# Substitutions in a minibinder against ureidoglycolate hydrolase

The target was ureidoglycolate hydrolase from Hyphomicrobiales.

Target sequence: MTVSKAETLPNQVVTIEPLTAAAFASFGMVVAHASAARRHYFPEALEHSPEAAQASFWVSRVDAVTQLPLAVTMMERHPYTTQTFLPLRGGRYLAVVASSDQQGLPDLATARAFLVAGHQGLTYHRDVWHCGMTVLDAPSEFAVLMHKTGRDDDDVFLELPRPFSIEPPVVPDPGA

Starting binder sequence: ESAEIRQLRAAAAAEDEDEIQEYLKELMQNYPPGARELFRAFRRIKKSGLDDAERFRLLKAALKKHGRELEREIERREAS

In silico complex, binder last:
């Protein structure tokens, strides 16, 4: 058989899963009140390296609703800062993340996609590979907070050599 | 001309590099075959070490060069 197996193999599929603080913990924090106390503190949410001394806070508008399945062809990371997203308007969105391998590239075996409710925010840990804001229900707005050095590597982008696909879970038929 | 292209052109005219980057990230996510070459041009120009005037001149040229392909991809997807 002379046909390359790489040309016939399907892209890796990452199935969207429910967001929990435990499942998300290696990638970041779920910014929502889940404490018995009136205040729920996130002491690591503003972590940054010393050279990233400039706080940056803005509101992003996301006009395009993403259709599933989504082919992920690019990921980004912020080496010097956490990055916080607080939804102000919209519906559900996705957190698509991956850990780094030994060379600092995305380890796609760790890639995950979490379904986030429109009332939940997120903070990505410093240097976590992720995708840009991916909204599912409606045009959306997010308050965004990160720290910056002002250098061109505050944002690091990587085009993936082989894309992966984000797909909704298959809902079992109740009568099965 | 799609709203996405008009917004990107306006950001380029305003020489707002952060805004250009944010629009291109969204376009790469939603229209990767059409946006790829423009995004690559943006990243190369940003890392070039050239002064602002030259960088924005090159960014506007890249948008002119690659914008038709991106526009066609946006139109194709919106028609479906």
């Amino acid at each position: 058989m002379t046909v390359s197996k790489a040309e016939t193999l399907p892209n890796q599929v990452v199935t969207i899963e429910p967001l929990t603080a435990a499942a998300f913990a290696s990638f970041g924090m779920v910014v929502a009140h889940a404490s018995a106390a009136r205040r729920h503190y996130f002491p690591e949410a503003l972590e940054h390296s010393p050279e990233a001394a400039q706080a940056s806070f803005w509101v992003s508008r996301v006009d395009a609703v993403t259709q599933l399945p989504l082919a992920v062809t690019m990921m980004e990371r912020h080496p010097y800062t956490t990055q916080t997203f607080l939804p102000l308007r919209g519906g559900r969105y996705l957190a698509v993340v991956a850990s780094s391998d030994q060379q600092g590239l995305p380890d796609l075996a760790t890639a995950r996609a979490f379904l986030v409710a429109g009332h939940q925010g997120l903070t990505y840990h410093r240097d976590v590979w992720h995708c840009g804001m991916t909204v599912l229900d409606a045009p959306s707005e997010f308050a965004v907070l990160m720290h910056k050095t002002g250098r061109d590597d505050d944002d690091v982008f990587l085009e993936l050599p082989r894309p992966f696909s984000i797909e909704p879970p298959v809902v079992p038929d109740p009568g099965a | 001309e799609s709203a996405e292209i008009r917004q990107l052109r306006a950001a380029a005219a305003a020489e707002d590099e952060d805004e250009i980057q944010e629009y291109l990230k969204e376009l790469m996510q939603n229209y990767p075959p059409g946006a790829r070459e423009l995004f690559r041009a943006f990243r190369r120009i940003k890392k070039s070490g050239l002064d602002d005037a030259e960088r924005f001149r090159l960014l506007k040229a890249a948008l002119k060069k690659h914008g038709r392909e991106l526009e066609r991809e946006i139109e194709r997807r919106e028609a479906s």

All structures and outcomes here were predicted by computation, and none has been tested experimentally.

## Step 1: F39→M

The binder substitution F39→M was computed to be unfavorable, and the starting design was kept. In helix 3, F39 had rested against both M74 and F157 of the target, whereas methionine reached only M74. A rigid aromatic ring probably bridged these two hydrophobic strand residues better than a slender, flexible chain.

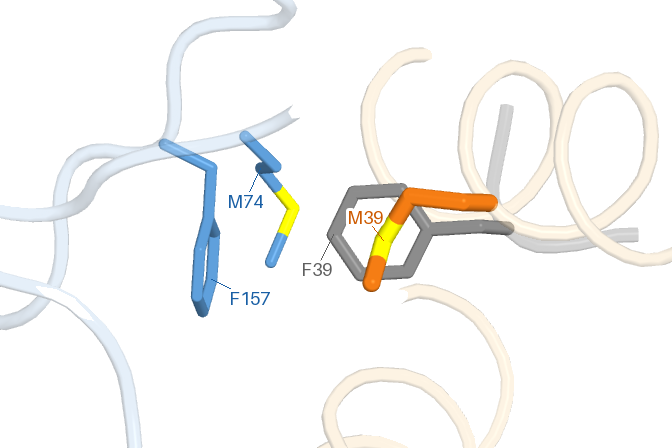
Binder substitution F39→M beside target M74 and F157, with the old side chain in gray, the new one in orange and target residues in blue. Each close-up shows one of several predicted models, with close polar atoms joined by dashes; the text follows the consensus of the predictions, so the two can differ.

## Step 2: Q21→V

Q21→V was inferior by the score and was dropped. From helix 2, Q21 had hydrogen-bonded to target D155 while lying against target F157. Valine preserved the F157 contact but had no polar group to offer the aspartate, which likely accounted for the decline.

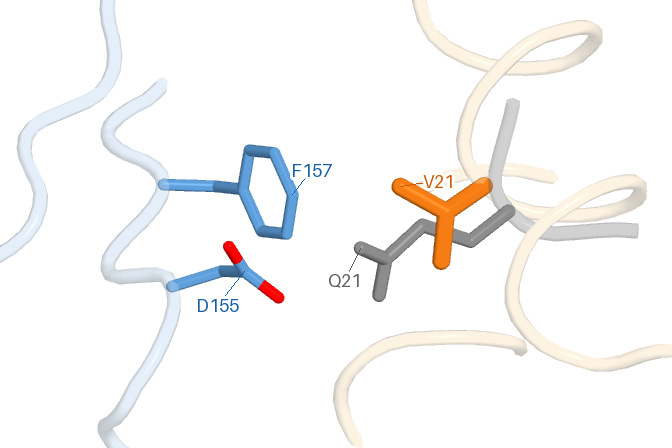
Q21→V near target D155 and F157.

## Step 3: K25→H

K25→H was computed to be strongly unfavorable, leaving the starting design in place. K25, in helix 2, had formed a salt bridge with target E76 and packed against target F157. With histidine, the binder could not be placed reliably. Being shorter and mostly uncharged, histidine presumably could not replace lysine's combination of reach and positive charge.

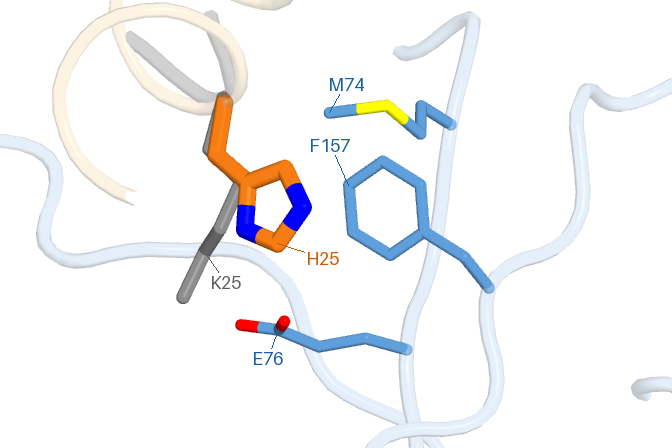
K25→H with target M74, E76 and F157.

## Step 4: F39→Y

By the score, F39→Y was far inferior, and phenylalanine stayed. The model gave no trustworthy binding arrangement, so the new contacts could not be read. Tyrosine adds only a hydroxyl, suggesting that the site against target M74 and F157 had little room for extra length or polarity.

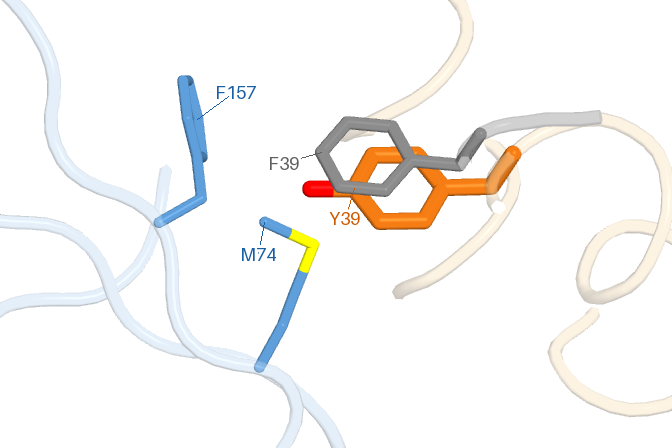
F39→Y next to target M74 and F157.

## Step 5: K46→R

K46→R was computed to be favorable and gave a new best design so far. K46, in helix 3, had touched target D152, but arginine made no consistent contact with the target. The contacts did not explain the gain.

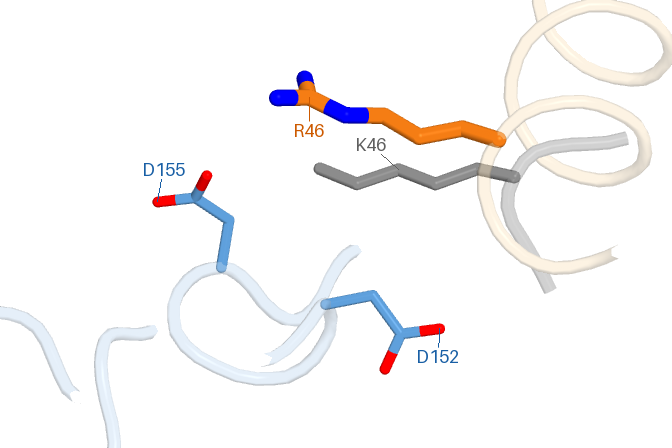
K46→R near target D152 and D155.

## Step 6: Q29→I

Q29→I was superior by the score and was carried forward alongside R46. In helix 2, Q29 had touched target L70 and T134 and hydrogen-bonded to T66, T134 and the M133 backbone. Isoleucine gave up all those bonds and nestled against target L70 and G132. Nonpolar packing apparently suited this spot better, perhaps because a glutamine must shed water before its hydrogen bonds can contribute.

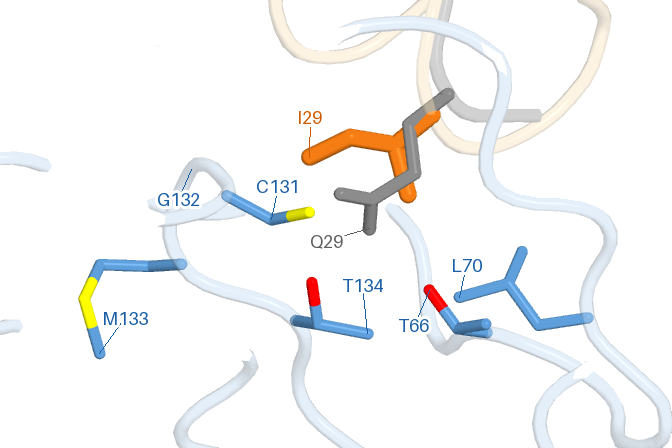
Q29→I among target T66, L70, C131, G132, M133 and T134.

## Step 7: Q7→I / Q21→L / I29→M

Together, Q7→I / Q21→L / I29→M were computed to be unfavorable, and none was retained. Position 7, in helix 1, only grazed the target with either residue. L21 kept the contact with target F157 but lost the hydrogen bond to D155, while M29 lay against target L70, C131 and T134 instead of L70 and G132. Elsewhere, binder E22 gained a hydrogen bond to target S60, and binder R43 left F157. The missing D155 bond echoed step 2, though no single substitution could be blamed.

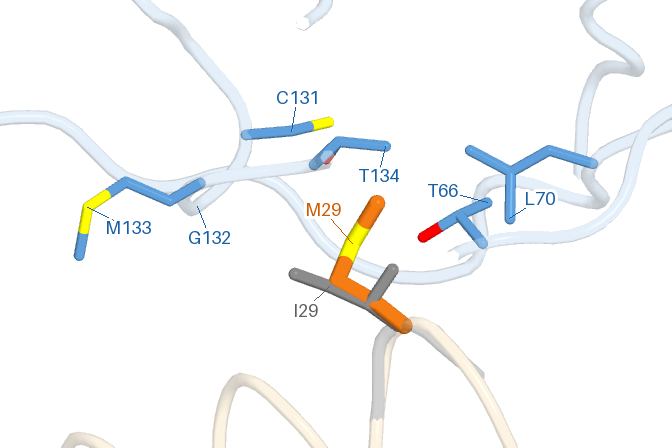
I29→M with target T66, L70, C131, G132, M133 and T134.

## Step 8: Q21→E / F39→L / R43→A

The combination Q21→E / F39→L / R43→A was far inferior by the score and was discarded. No dependable complex emerged. All three original residues had touched target F157, so shrinking two of them may have stripped away packing, while glutamate may have been repelled by target D155. These effects could not be separated.

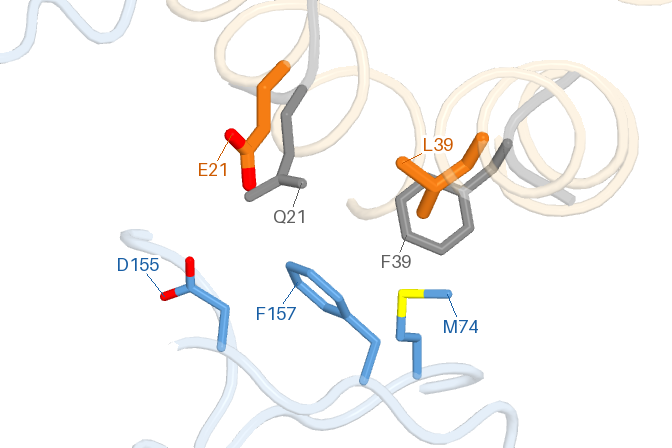
Q21→E and F39→L around target M74, D155 and F157.

## Step 9: I29→S

The substitution I29→S was computed to be unfavorable, so isoleucine remained. Serine merely brushed target L70 and A71, and binder E26 lost its contacts with target D63 and A64. Binder R43 gained hydrogen bonds to the backbone of target D152 and D155, evidently without compensating. A small polar residue probably left the surface by L70 underfilled.

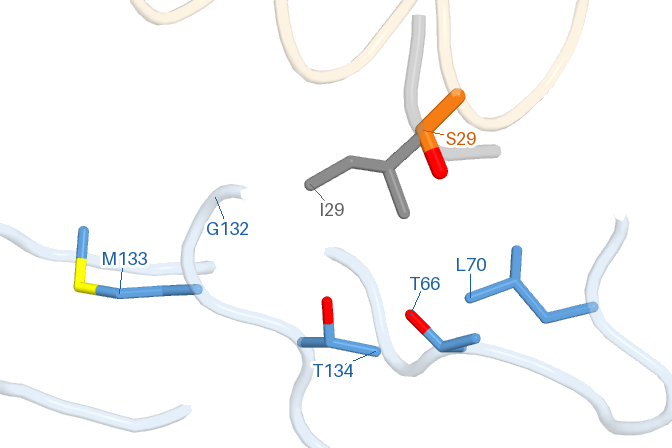
I29→S beside target T66, L70, G132, M133 and T134.

## Step 10: R43→L

R43→L left the score essentially level and was not adopted. Leucine packed against target F157 from helix 3, as arginine had. This suggested that arginine's hydrocarbon stem served here and that its charge was dispensable.

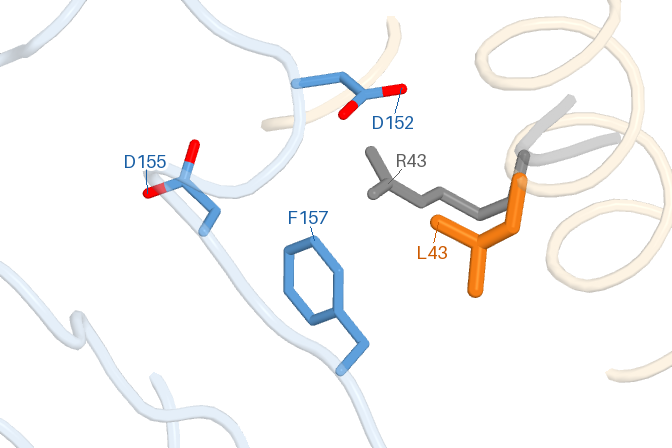
R43→L near target D152, D155 and F157.

## Step 11: I29→L

I29→L was computed to be roughly neutral, and the best design so far kept isoleucine. Leucine held on to target L70 and exchanged the G132 contact for one with T134. The site seemed to accept either branched hydrophobic side chain of this size.

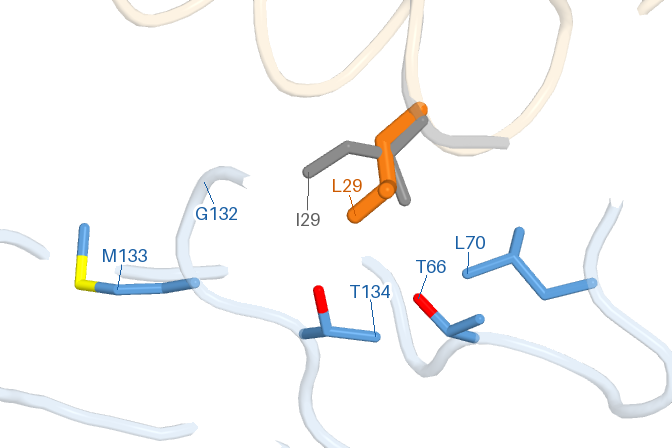
I29→L with target T66, L70, G132, M133 and T134.

## Step 12: S2→T / E26→Q / K47→N

S2→T / E26→Q / K47→N proved superior by the score, and all three entered the best design so far. Position 2, in a loop, had no lasting target contact before or after. E26, in helix 2, had touched target A64 and hydrogen-bonded to the backbone of D63 and A64, holding its negative charge close to that of D63. Neutral Q26 bonded to the backbone of target M133 instead.

In helix 3, N47 packed against target D152, which lysine had only skimmed, and binder R43 gained a hydrogen bond to the target D155 backbone. Relief of charge repulsion was a plausible contributor, but none of the three substitutions was tested alone.

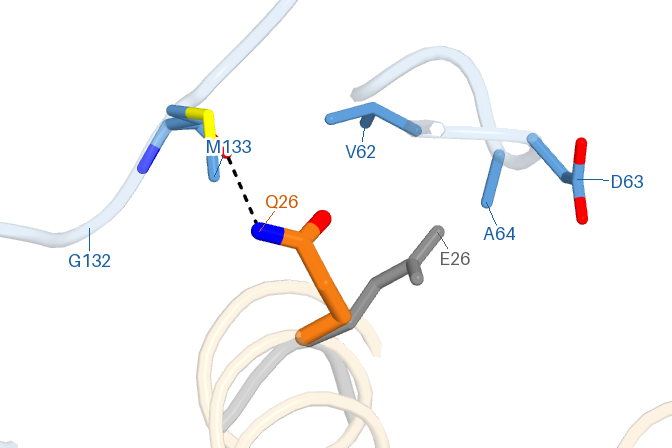
E26→Q among target V62, D63, A64, G132 and M133.

## Step 13: L8→I

L8→I made no appreciable difference to the score and was set aside. Neither residue at this helix 1 position engaged the target steadily, consistent with a conservative exchange outside the interface.

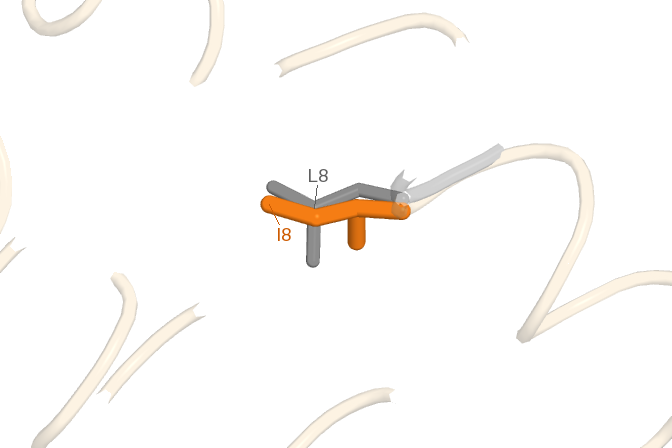
L8→I, with no target residue close enough to be drawn.

## Step 14: Q26→W

Q26→W was computed to be unfavorable and was not kept. Tryptophan leaned against target A64 but forfeited the hydrogen bond to the M133 backbone, while binder Q7 picked up one to target D63. A bulky ring appeared to suit these target loops less well than a slim, neutral amide.

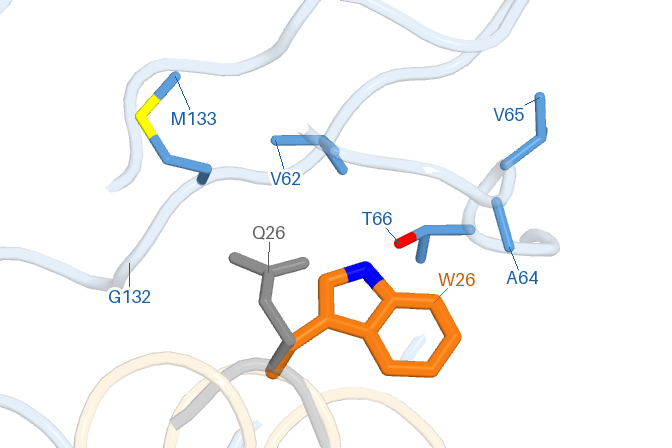
Q26→W near target V62, A64, V65, T66, G132 and M133.

## Step 15: N30→Q

The computed effect of N30→Q was negligible, so asparagine stayed in helix 2. Both amides hydrogen-bonded to target T66, and the longer glutamine also touched target A64. With the bond preserved, the extra reach seemed to add little.

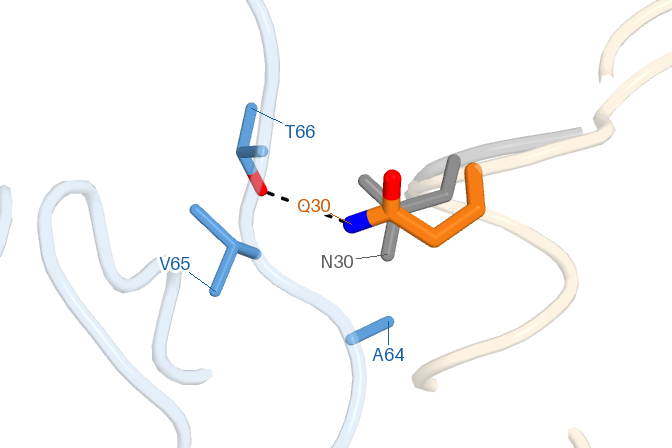
N30→Q beside target A64, V65 and T66.

## Step 16: D18→F

D18→F was inferior by the score and was rejected. D18, in helix 2, had no stable target contact, and phenylalanine scarcely reached target K148. Binder Q7 gained a hydrogen bond to target D63, but binder R43 lost its bond to the D155 backbone and binder N47 left D152. The ring may have unsettled this edge of the interface while finding little to pack against.

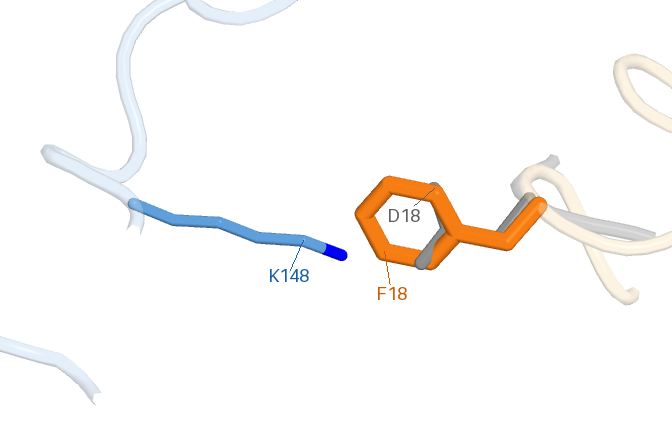
D18→F near target K148.

## The final design

The best design overall came from step 12 and carried S2→T / E26→Q / Q29→I / K46→R / K47→N. It was far superior to the start by the score, and its interface was predicted with confidence.

Final binder sequence: ETAEIRQLRAAAAAEDEDEIQEYLKQLMINYPPGARELFRAFRRIRNSGLDDAERFRLLKAALKKHGRELEREIERREAS

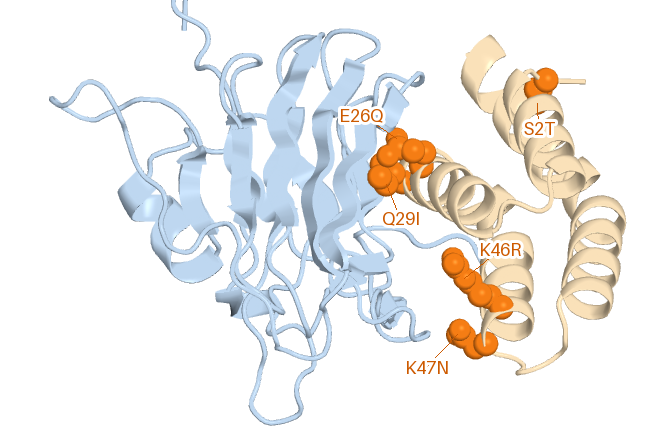
The final complex, with the target in pale blue, the binder in pale orange and side chains that differ from the start as orange spheres.

## What the predictions favored for this target

Binder helices 2 and 3 carried the modelled interface. Against the target's hydrophobic M74 and F157, the predictions favored phenylalanine at binder position 39, flanked by M28 on M74 and arginine or leucine at 43 on F157. The target's nearby acidic residues were met by binder Q21, hydrogen-bonded to D155, and K25, paired with E76. Binder R36 and R40 formed salt bridges with target E159, although neither they nor M28 were varied.

Beside target L70, the predictions favored isoleucine or leucine at binder position 29. Neutral amides suited the target's loops: glutamine at 26 for the M133 backbone and asparagine or glutamine at 30 for T66. Binder N47 touched target D152, though its own contribution was not isolated, and R46 was favored without a clear structural reason.

The predictions argued most strongly against histidine at 25, tyrosine at 39 and the combined substitution of 21, 39 and 43 in step 8. They also disfavored methionine at 39, giving up the hydrogen bond at 21, the polar residues tried at 29, and bulky aromatics at 18 or 26.